Q: The target is molybdopterin-guanine dinucleotide biosynthesis protein B from Oceanobacillus, possibly just one domain: MQIIQIVGYKNSGKTTLATKVIETLSKQGKNVASLKHHGHGGVPTGLENTDSMKHKQSGAVVAGVEGDGVLQLVKQTWTIKEMIACYKWMNIETIVMEGFKNEPFPKVVLINRKEELNLLKEVENIQAVILPFEWRDLHLPYPTFCHSEYNVFCAWLMDHLELGFHI

The starting antibody Fv, with heavy and light chains each numbered sequentially: VH: QVQLVQSGAEVRKPGASVKVSCKASGDISSGASISWVRQAPGQGLEWMGSITPLIDLTAYAQKFQGRVTITADESTSTAYMELSSLRSEDTAIYYCARGTRRRNGLDSWGKGTLVTVSS VL: DIQMTQSPSTLSASIGDRVTITCRASEGIYNYLAWYQQKPGKAPKLLIYKASNLQSGAPSRFSGSGSGTDFTLTISSLQPDDFATYYCQQNYRPPFTFGGGTKLEIK

Co-folded model of the target and the binder:
């Protein structure tokens, strides 16, 4: 299984890059999944006053709702290990993980502003960095790409999944 | 045309530390990196680590992790490499060298600093 | 760490010969490969960057080729000034390791 973390500050383009990576993997026939950290605090929206939430409030450890083959599950305290194990059971080959910057998985770091460069010293297991064009000559100890080079980056990523992003 | 001027030869006893300087003729904060490469007598080249002074970002070879500290002083355009807990096998010529993202190779080299470790 | 295997370790050749030196990476490094020339008592000098680009001021008889794991440095017609030790270096990910060197000697 490969895990690709996409990390960066607010409005760094994480979702845009994650979407392009997912599309590339899916077009190559990979079983790809995604996982996003909700950085706005609290539970994800859309759960209020549901029957499954009532079950959970009554003491259910896991509450679920299924309709037309679509399943939603709510468990109050997921660990990252549990989430990965769940994806392994589903035969997922690659997880595109948006955020979770403190997790130790192989990362692509997006930088938009000079003050954001400190992120490179705060996270571990950096495999690549995406920078603004104006810093294209900045020499870092990682493979580097400009934000305008997403096609080149995705080609690089496909070549490096097995070695650089295998867990 | 960047020139790198290194400090002079050093003699140390085992267990001591040594600090080698590398002064650049240009702006050290231009986005280029400074790498430190050593060469023991009759041996090949060994990459020790680097600094990107613009953002104070370092990388070290695992072999030297915990013994080597690479720093830069932007006001003097000088990079430093300090190696601690010296042993006789640390006797080598220590080079500083400059790299850029455009080339990825080390396109300018200092003349080297001989460090001799002997009792 | 990415191992860089250079061959041969020593090469004897005559002026005018075509010389080929090889370098193999233990894993794919794309084109992030540099070649250096070092003469006795002197610092290394960059010859080739990004596998195939000739450094400014390097003689045009030097060329580099390869990508991925297998790389070559070629000297098309050996000159007296070319007798030196040659090193490859991967610049893909740290530690940025060097090959063991190839000493090119006069025959």
């Amino acid at each position: 299984m490969q895990i690709i973390q996409i990390v960066g500050y607010k409005n760094s383009g994480k979702t845009t890059l994650a979407t392009k990576v997912i599309e590339t993997l899916s077009k190559q026939g990979k079983n790809v999944a995604s996982l996003k950290h909700h950085g706005h605090g609290g539970v994800p929206t859309g759960l209020e006053n549901t029957d499954s939430m009532k079950h959970k409030q009554s003491g259910a450890v896991v509450a679920g709702v299924e309709g037309d083959g679509v399943l939603q599950l709510v468990k109050q305290t997921w660990t990252i290990k549990e989430m990965i194990a769940c994806y392994k059971w589903m035969n997922i080959e690659t997880i595109v993980m948006e955020g979770f910057k403190n997790e130790p998985f192989p990362k692509v770091v997006l930088i938009n502003r000079k003050e954001e460069l400190n992120l490179l010293k705060e996270v571990e297991n950096i495999q690549a960095v995406i920078l603004p064009f104006e810093w294209r000559d900045l020499h870092l100890p990682y493979p580097t790409f400009c934000h305008s080079e997403y096609n080149v980056f995705c080609a690089w990523l496909m070549d490096h999944l097995e070695l650089g992003f295998h867990i | 045309q960047v020139q790198l001027v290194q400090s002079g030869a050093e003699v140390r006893k085992p267990g001591a530390s040594v600090k080698v300087s590398c002064k650049a003729s240009g702006d050290i904060s231009s986005g280029a990196s400074i790498s430190w490469v050593r060469q023991a007598p009759g041996q090949g080249l060994e990459w020790m680590g680097s600094i990107t002074p613009l953002i104070d970002l370092t990388a070290y070879a695992q072999k030297f992790q915990g013994r080597v500290t690479i720093t830069a002083d932007e006001s003097t355009s000088t990079a430093y490499m300090e190696l601690s807990s010296l042993r006789s096998e640390d006797t080598a010529i220590y080079y500083c060298a400059r790299g850029t993202r455009r080339r990825n190779g080390l396109d300018s080299w200092g003349k080297g600093t001989l460090v001799t470790v002997s009792s | 760490d990415i191992q860089m295997t250079q061959s041969p370790s020593t090469l004897s050749a005559s002026i005018g010969d075509r010389v080929t030196i090889t370098c193999r990476a233990s894993e794919g490094i794309y084109n992030y490969l540099a070649w250096y020339q070092q003469k006795p008592g002197k610092a290394p000098k960059l010859l080739i960057y990004k596998a195939s680009n000739l450094q400014s001021g390097a003689p045009s008889r030097f060329s580099g080729s390869g990508s991925g794991t297998d790389f070559t440095l070629t000297i098309s017609s050996l000159q007296p000034d070319d007798f030196a030790t040659y090193y490859c270096q991967q610049n893909y990910r740290p530690p940025f390791t060097f090959g063991g060197g190839t000493k090119l000697e006069i025959k």

A: All structures and binding effects here come from computation rather than measurement.

Q: What does heavy R101W do?

A: It is predicted to weaken binding sharply. In CDR-H3, R101 hydrogen-bonds to the backbone of target R136 and T144 and lies against the R136–H139 loop. The mutant cannot be placed reliably, perhaps because a rigid indole lacks arginine's reach and multiple hydrogen-bond donors.

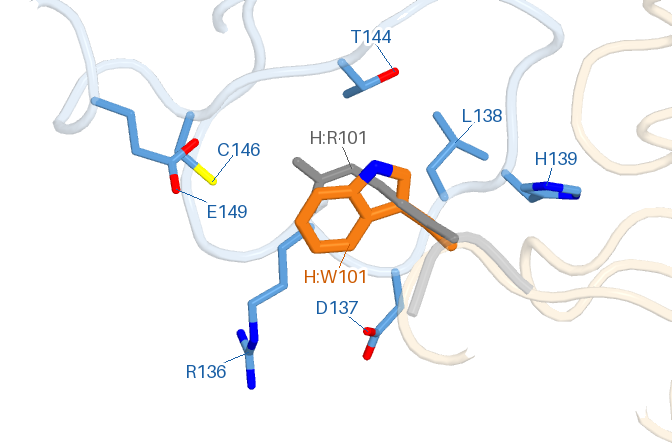
Heavy R101W beside target R136–H139 and T144, with the old side chain gray, the new one orange and target residues blue. Here and below, any dashes link polar atoms that lie close in one sampled model; some don't hold up in repeat predictions, and the text doesn't count them.

Q: And heavy L54D+G99L+R101K?

A: This scores far below the start, with no dependable binding geometry. Originally, heavy L54 touches target L138, G99's backbone bonds to target H139, and R101 grips the target backbone. Charge beside a leucine, crowding or lost hydrogen bonds could each be responsible.

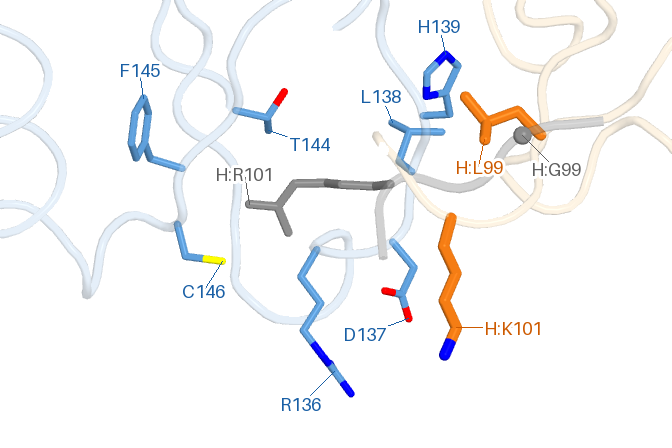
Heavy R101K and G99L near target R136–H139 and T144.

Q: How about heavy I55L?

A: Predicted affinity is much lower. I55 in CDR-H2 rests on target L117, and its backbone bonds to target K121. Leucine is similarly hydrophobic, yet leaves the docking uncertain. Branching may matter, but the contacts don't explain so large a drop.

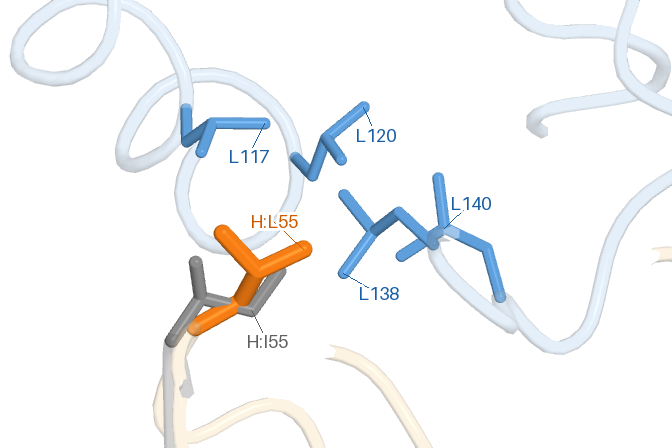
Heavy I55L, overlaid on the earlier pose, near target L117, L120 and L138.

Q: What happens with heavy R102M?

A: It is predicted to diminish binding greatly, and no trustworthy complex emerges. R102 forms a salt bridge with target D137, which neutral methionine cannot make, so that charge pairing probably matters here.

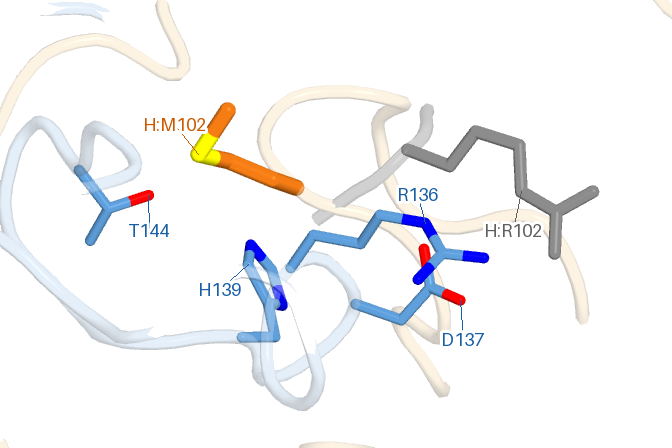
Heavy R102M, overlaid on the earlier pose, near target R136 and D137.

Q: And heavy G99A?

A: It is predicted to boost binding and becomes the running best. Glycine offers target H139 a backbone hydrogen bond, whereas alanine nestles against it. The methyl group plausibly fills a small gap.

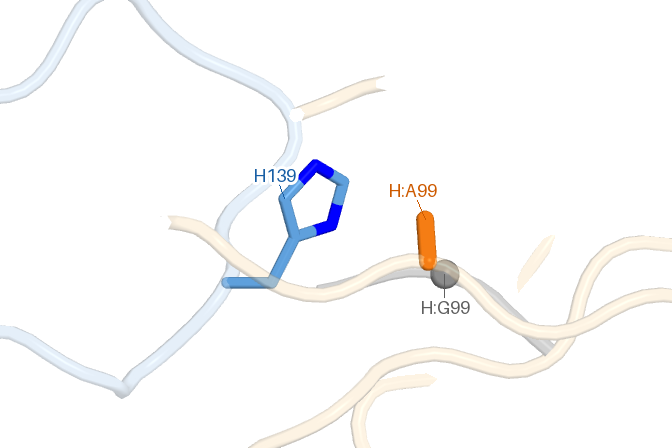
Heavy G99A beside target H139.

Q: With A99 in place, what about heavy R101H?

A: It scores far below the running best. Histidine keeps only a contact with target D137, losing arginine's bonds to the R136 and T144 backbone and a salt bridge to target E149 seen in the running best. It is probably too short and too weakly charged to substitute.

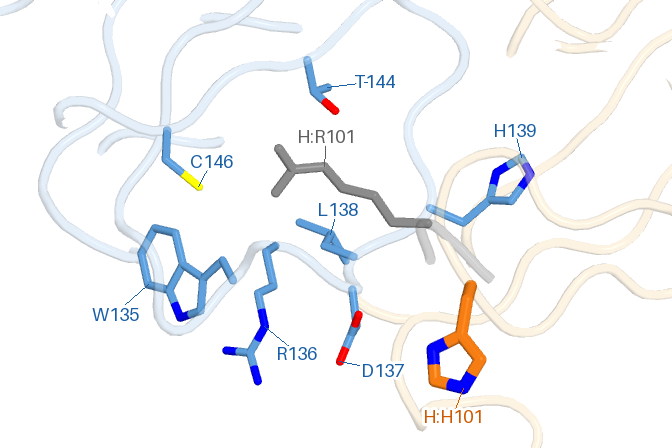
Heavy R101H among target R136–H139 and T144.

Q: What does light Y32N do?

A: Predicted affinity is about the same, so Y32 stays. This CDR-L1 tyrosine only grazes target P143 and T144, and asparagine makes no lasting contact. Despite some shifts elsewhere, the ring seems to contribute little.

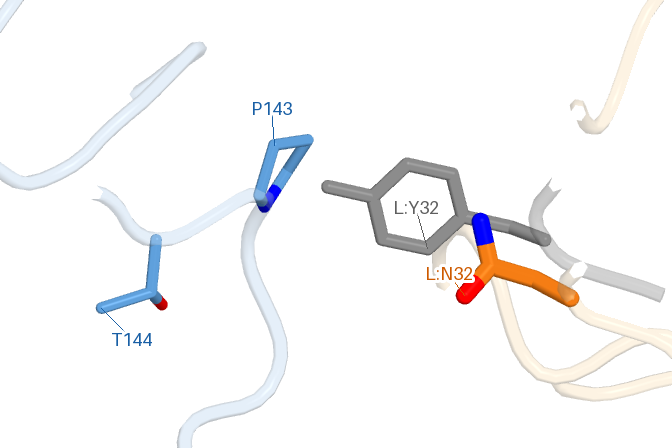
Light Y32N near target P143 and T144.

Q: And light Y92Q?

A: It scores roughly level with the running best and is not kept. In CDR-L3, tyrosine lies against target P143, W156 and H160, hydrogen-bonding to the latter two. Glutamine gives up packing on H160 but preserves both bonds, suggesting that polar reach matters more than aromaticity.

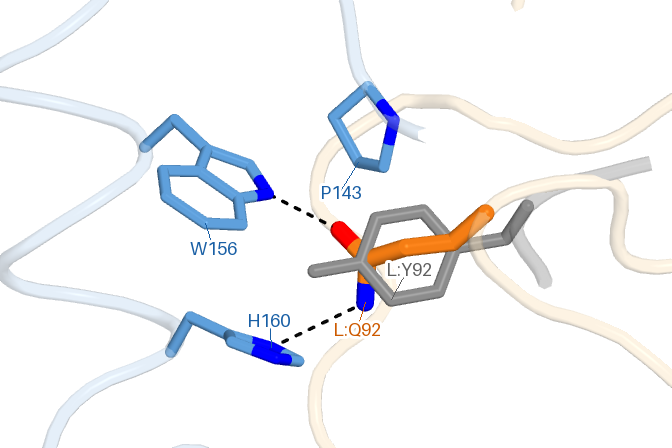
Light Y92Q with target P143, W156 and H160.

Q: How does heavy A32G fare?

A: It is predicted to weaken binding severely, leaving the pose unresolved. A32 merely brushes target H139, so its contacts don't explain this. Glycine might loosen CDR-H1, where the neighbouring G31 and S33 both bond to H139.

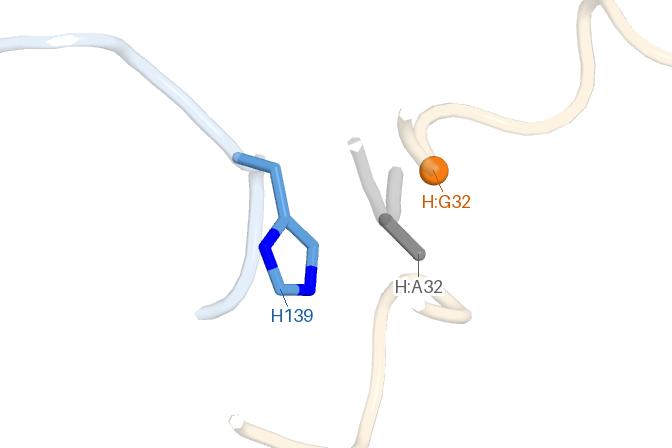
Heavy A32G near target H139.

Q: What about light P94A?

A: Predicted affinity is higher, and this mutant becomes the running best. Both residues sit against target P141, but alanine adds a backbone-to-backbone hydrogen bond with it, probably using the amide hydrogen that proline lacks. Light F96 also gains contact with target H139, and heavy L57 with target Y142.

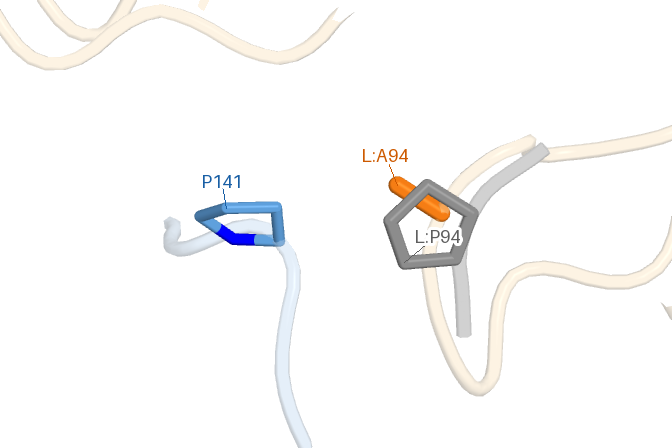
Light P94A beside target P141.

Q: Building on that, heavy L57D+A99L+T100I?

A: The mutant scores far below the running best and has no convincing pose. Beforehand, L57 covers target L120, P141 and Y142, while A99 touches target H139 and T100 skims it. Charge on a hydrophobic patch or bulk beside H139 could hurt, but the effects cannot be separated.

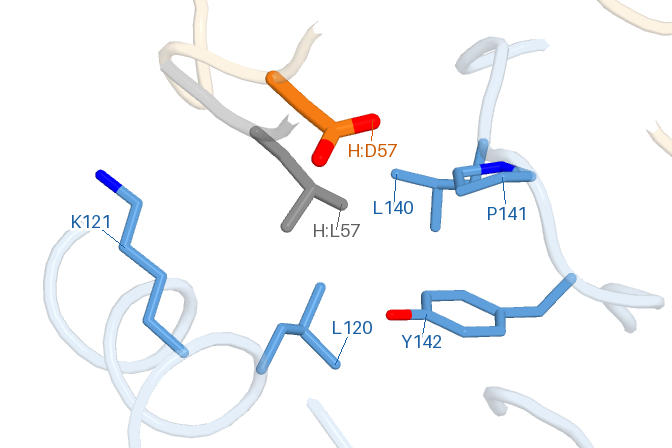
Heavy L57D near target L120, P141 and Y142.

Q: And heavy D56S with light G28N+Y30D?

A: Together they are predicted to strengthen binding, and all three carry forward. Light N28 reaches target H160, where glycine had no stable contact. Light D30 trades tyrosine's contacts with target W156 and D159 for packing and a hydrogen bond with H160. Heavy position 56 stays at the fringe of target K121. Elsewhere, light E27 meets target L163 and light R93 bonds to target Q127. Polar partners may suit H160, though no single mutation can be credited.

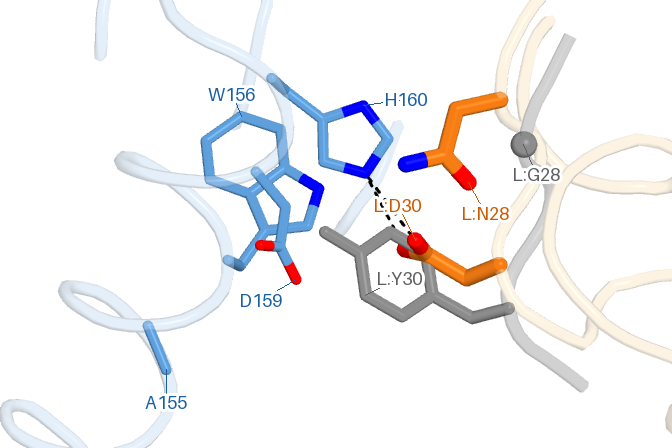
Light Y30D and G28N near target W156, D159 and H160.

Q: What about heavy R101K with light N28L+Y92D?

A: This is predicted to diminish binding, so the running best stands. Lysine forms a salt bridge with target D137 but loses the backbone bonds to R136 and T144, which heavy R102 picks up. Light L28 shifts its packing from target H160 to D159, with a backbone bond to H160. Light D92, perhaps too short, loses the bonds to target W156 and H160. Any of these changes could contribute.

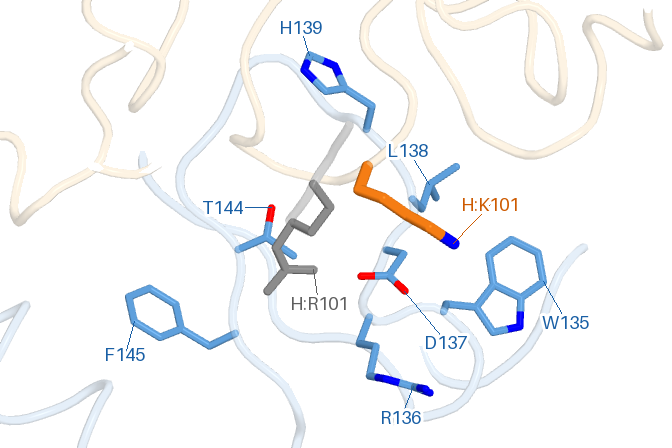
Heavy R101K among target R136–H139 and T144.

Q: And heavy S56W?

A: Predicted binding is essentially unchanged, and serine stays. Both side chains hardly reach target K121, so this edge position seems indifferent to size.

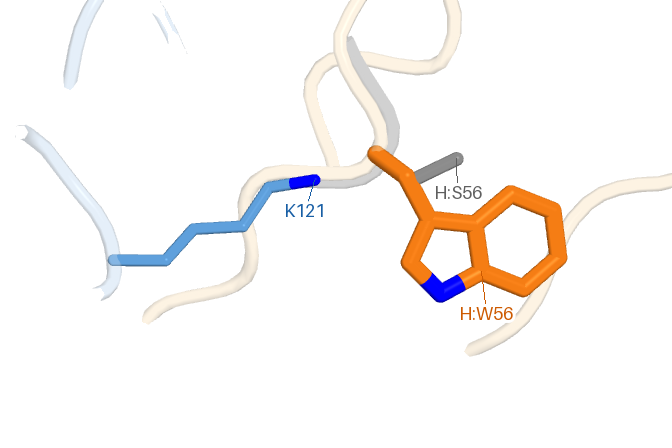
Heavy S56W near target K121.

Q: Which design is best overall?

A: The one carrying heavy D56S+G99A and light G28N+Y30D+P94A. Its predicted affinity is far higher than the start's, and its interface is modelled with confidence.

Its sequence is: VH: QVQLVQSGAEVRKPGASVKVSCKASGDISSGASISWVRQAPGQGLEWMGSITPLISLTAYAQKFQGRVTITADESTSTAYMELSSLRSEDTAIYYCARATRRRNGLDSWGKGTLVTVSS VL: DIQMTQSPSTLSASIGDRVTITCRASENIDNYLAWYQQKPGKAPKLLIYKASNLQSGAPSRFSGSGSGTDFTLTISSLQPDDFATYYCQQNYRAPFTFGGGTKLEIK

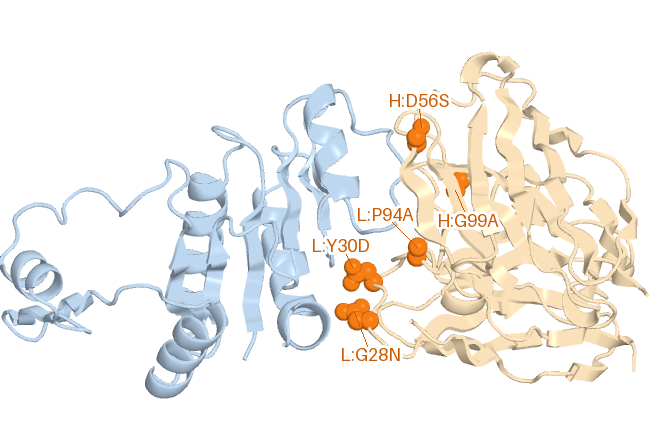
The whole final complex, with the target pale blue, the binder pale orange and side chains that differ from the start as orange spheres.

Q: What does this target want from a binder?

A: The predictions favor a close fit around the target's R136–P143 loop and the adjoining T144. Heavy G31, S33, T52 and N104 hydrogen-bond to target H139, with small alanines preferred nearby at heavy 32 and 99. Arginine is favored at heavy 101 for the target backbone, and at heavy 102, which starts out paired with target D137.

Hydrophobic heavy L54, I55 and L57 cover target L117, L120, L138 and P141, with isoleucine preferred at 55. On the light chain, the predictions favor a free backbone amide at 94 for target P141, and a long hydrogen-bonding side chain at 92 for target W156 and H160. Polar light N28 and D30 appear to suit H160, though they are only assessed within a combination. Heavy 56 and light 32 look tolerant.

The predictions argue against replacing either arginine, glycine at heavy 32, leucine at heavy 55 and proline at light 94. Aspartate at heavy 54, heavy 57 or light 92, and leucine at heavy 99, are also suspect, but only from combined mutations.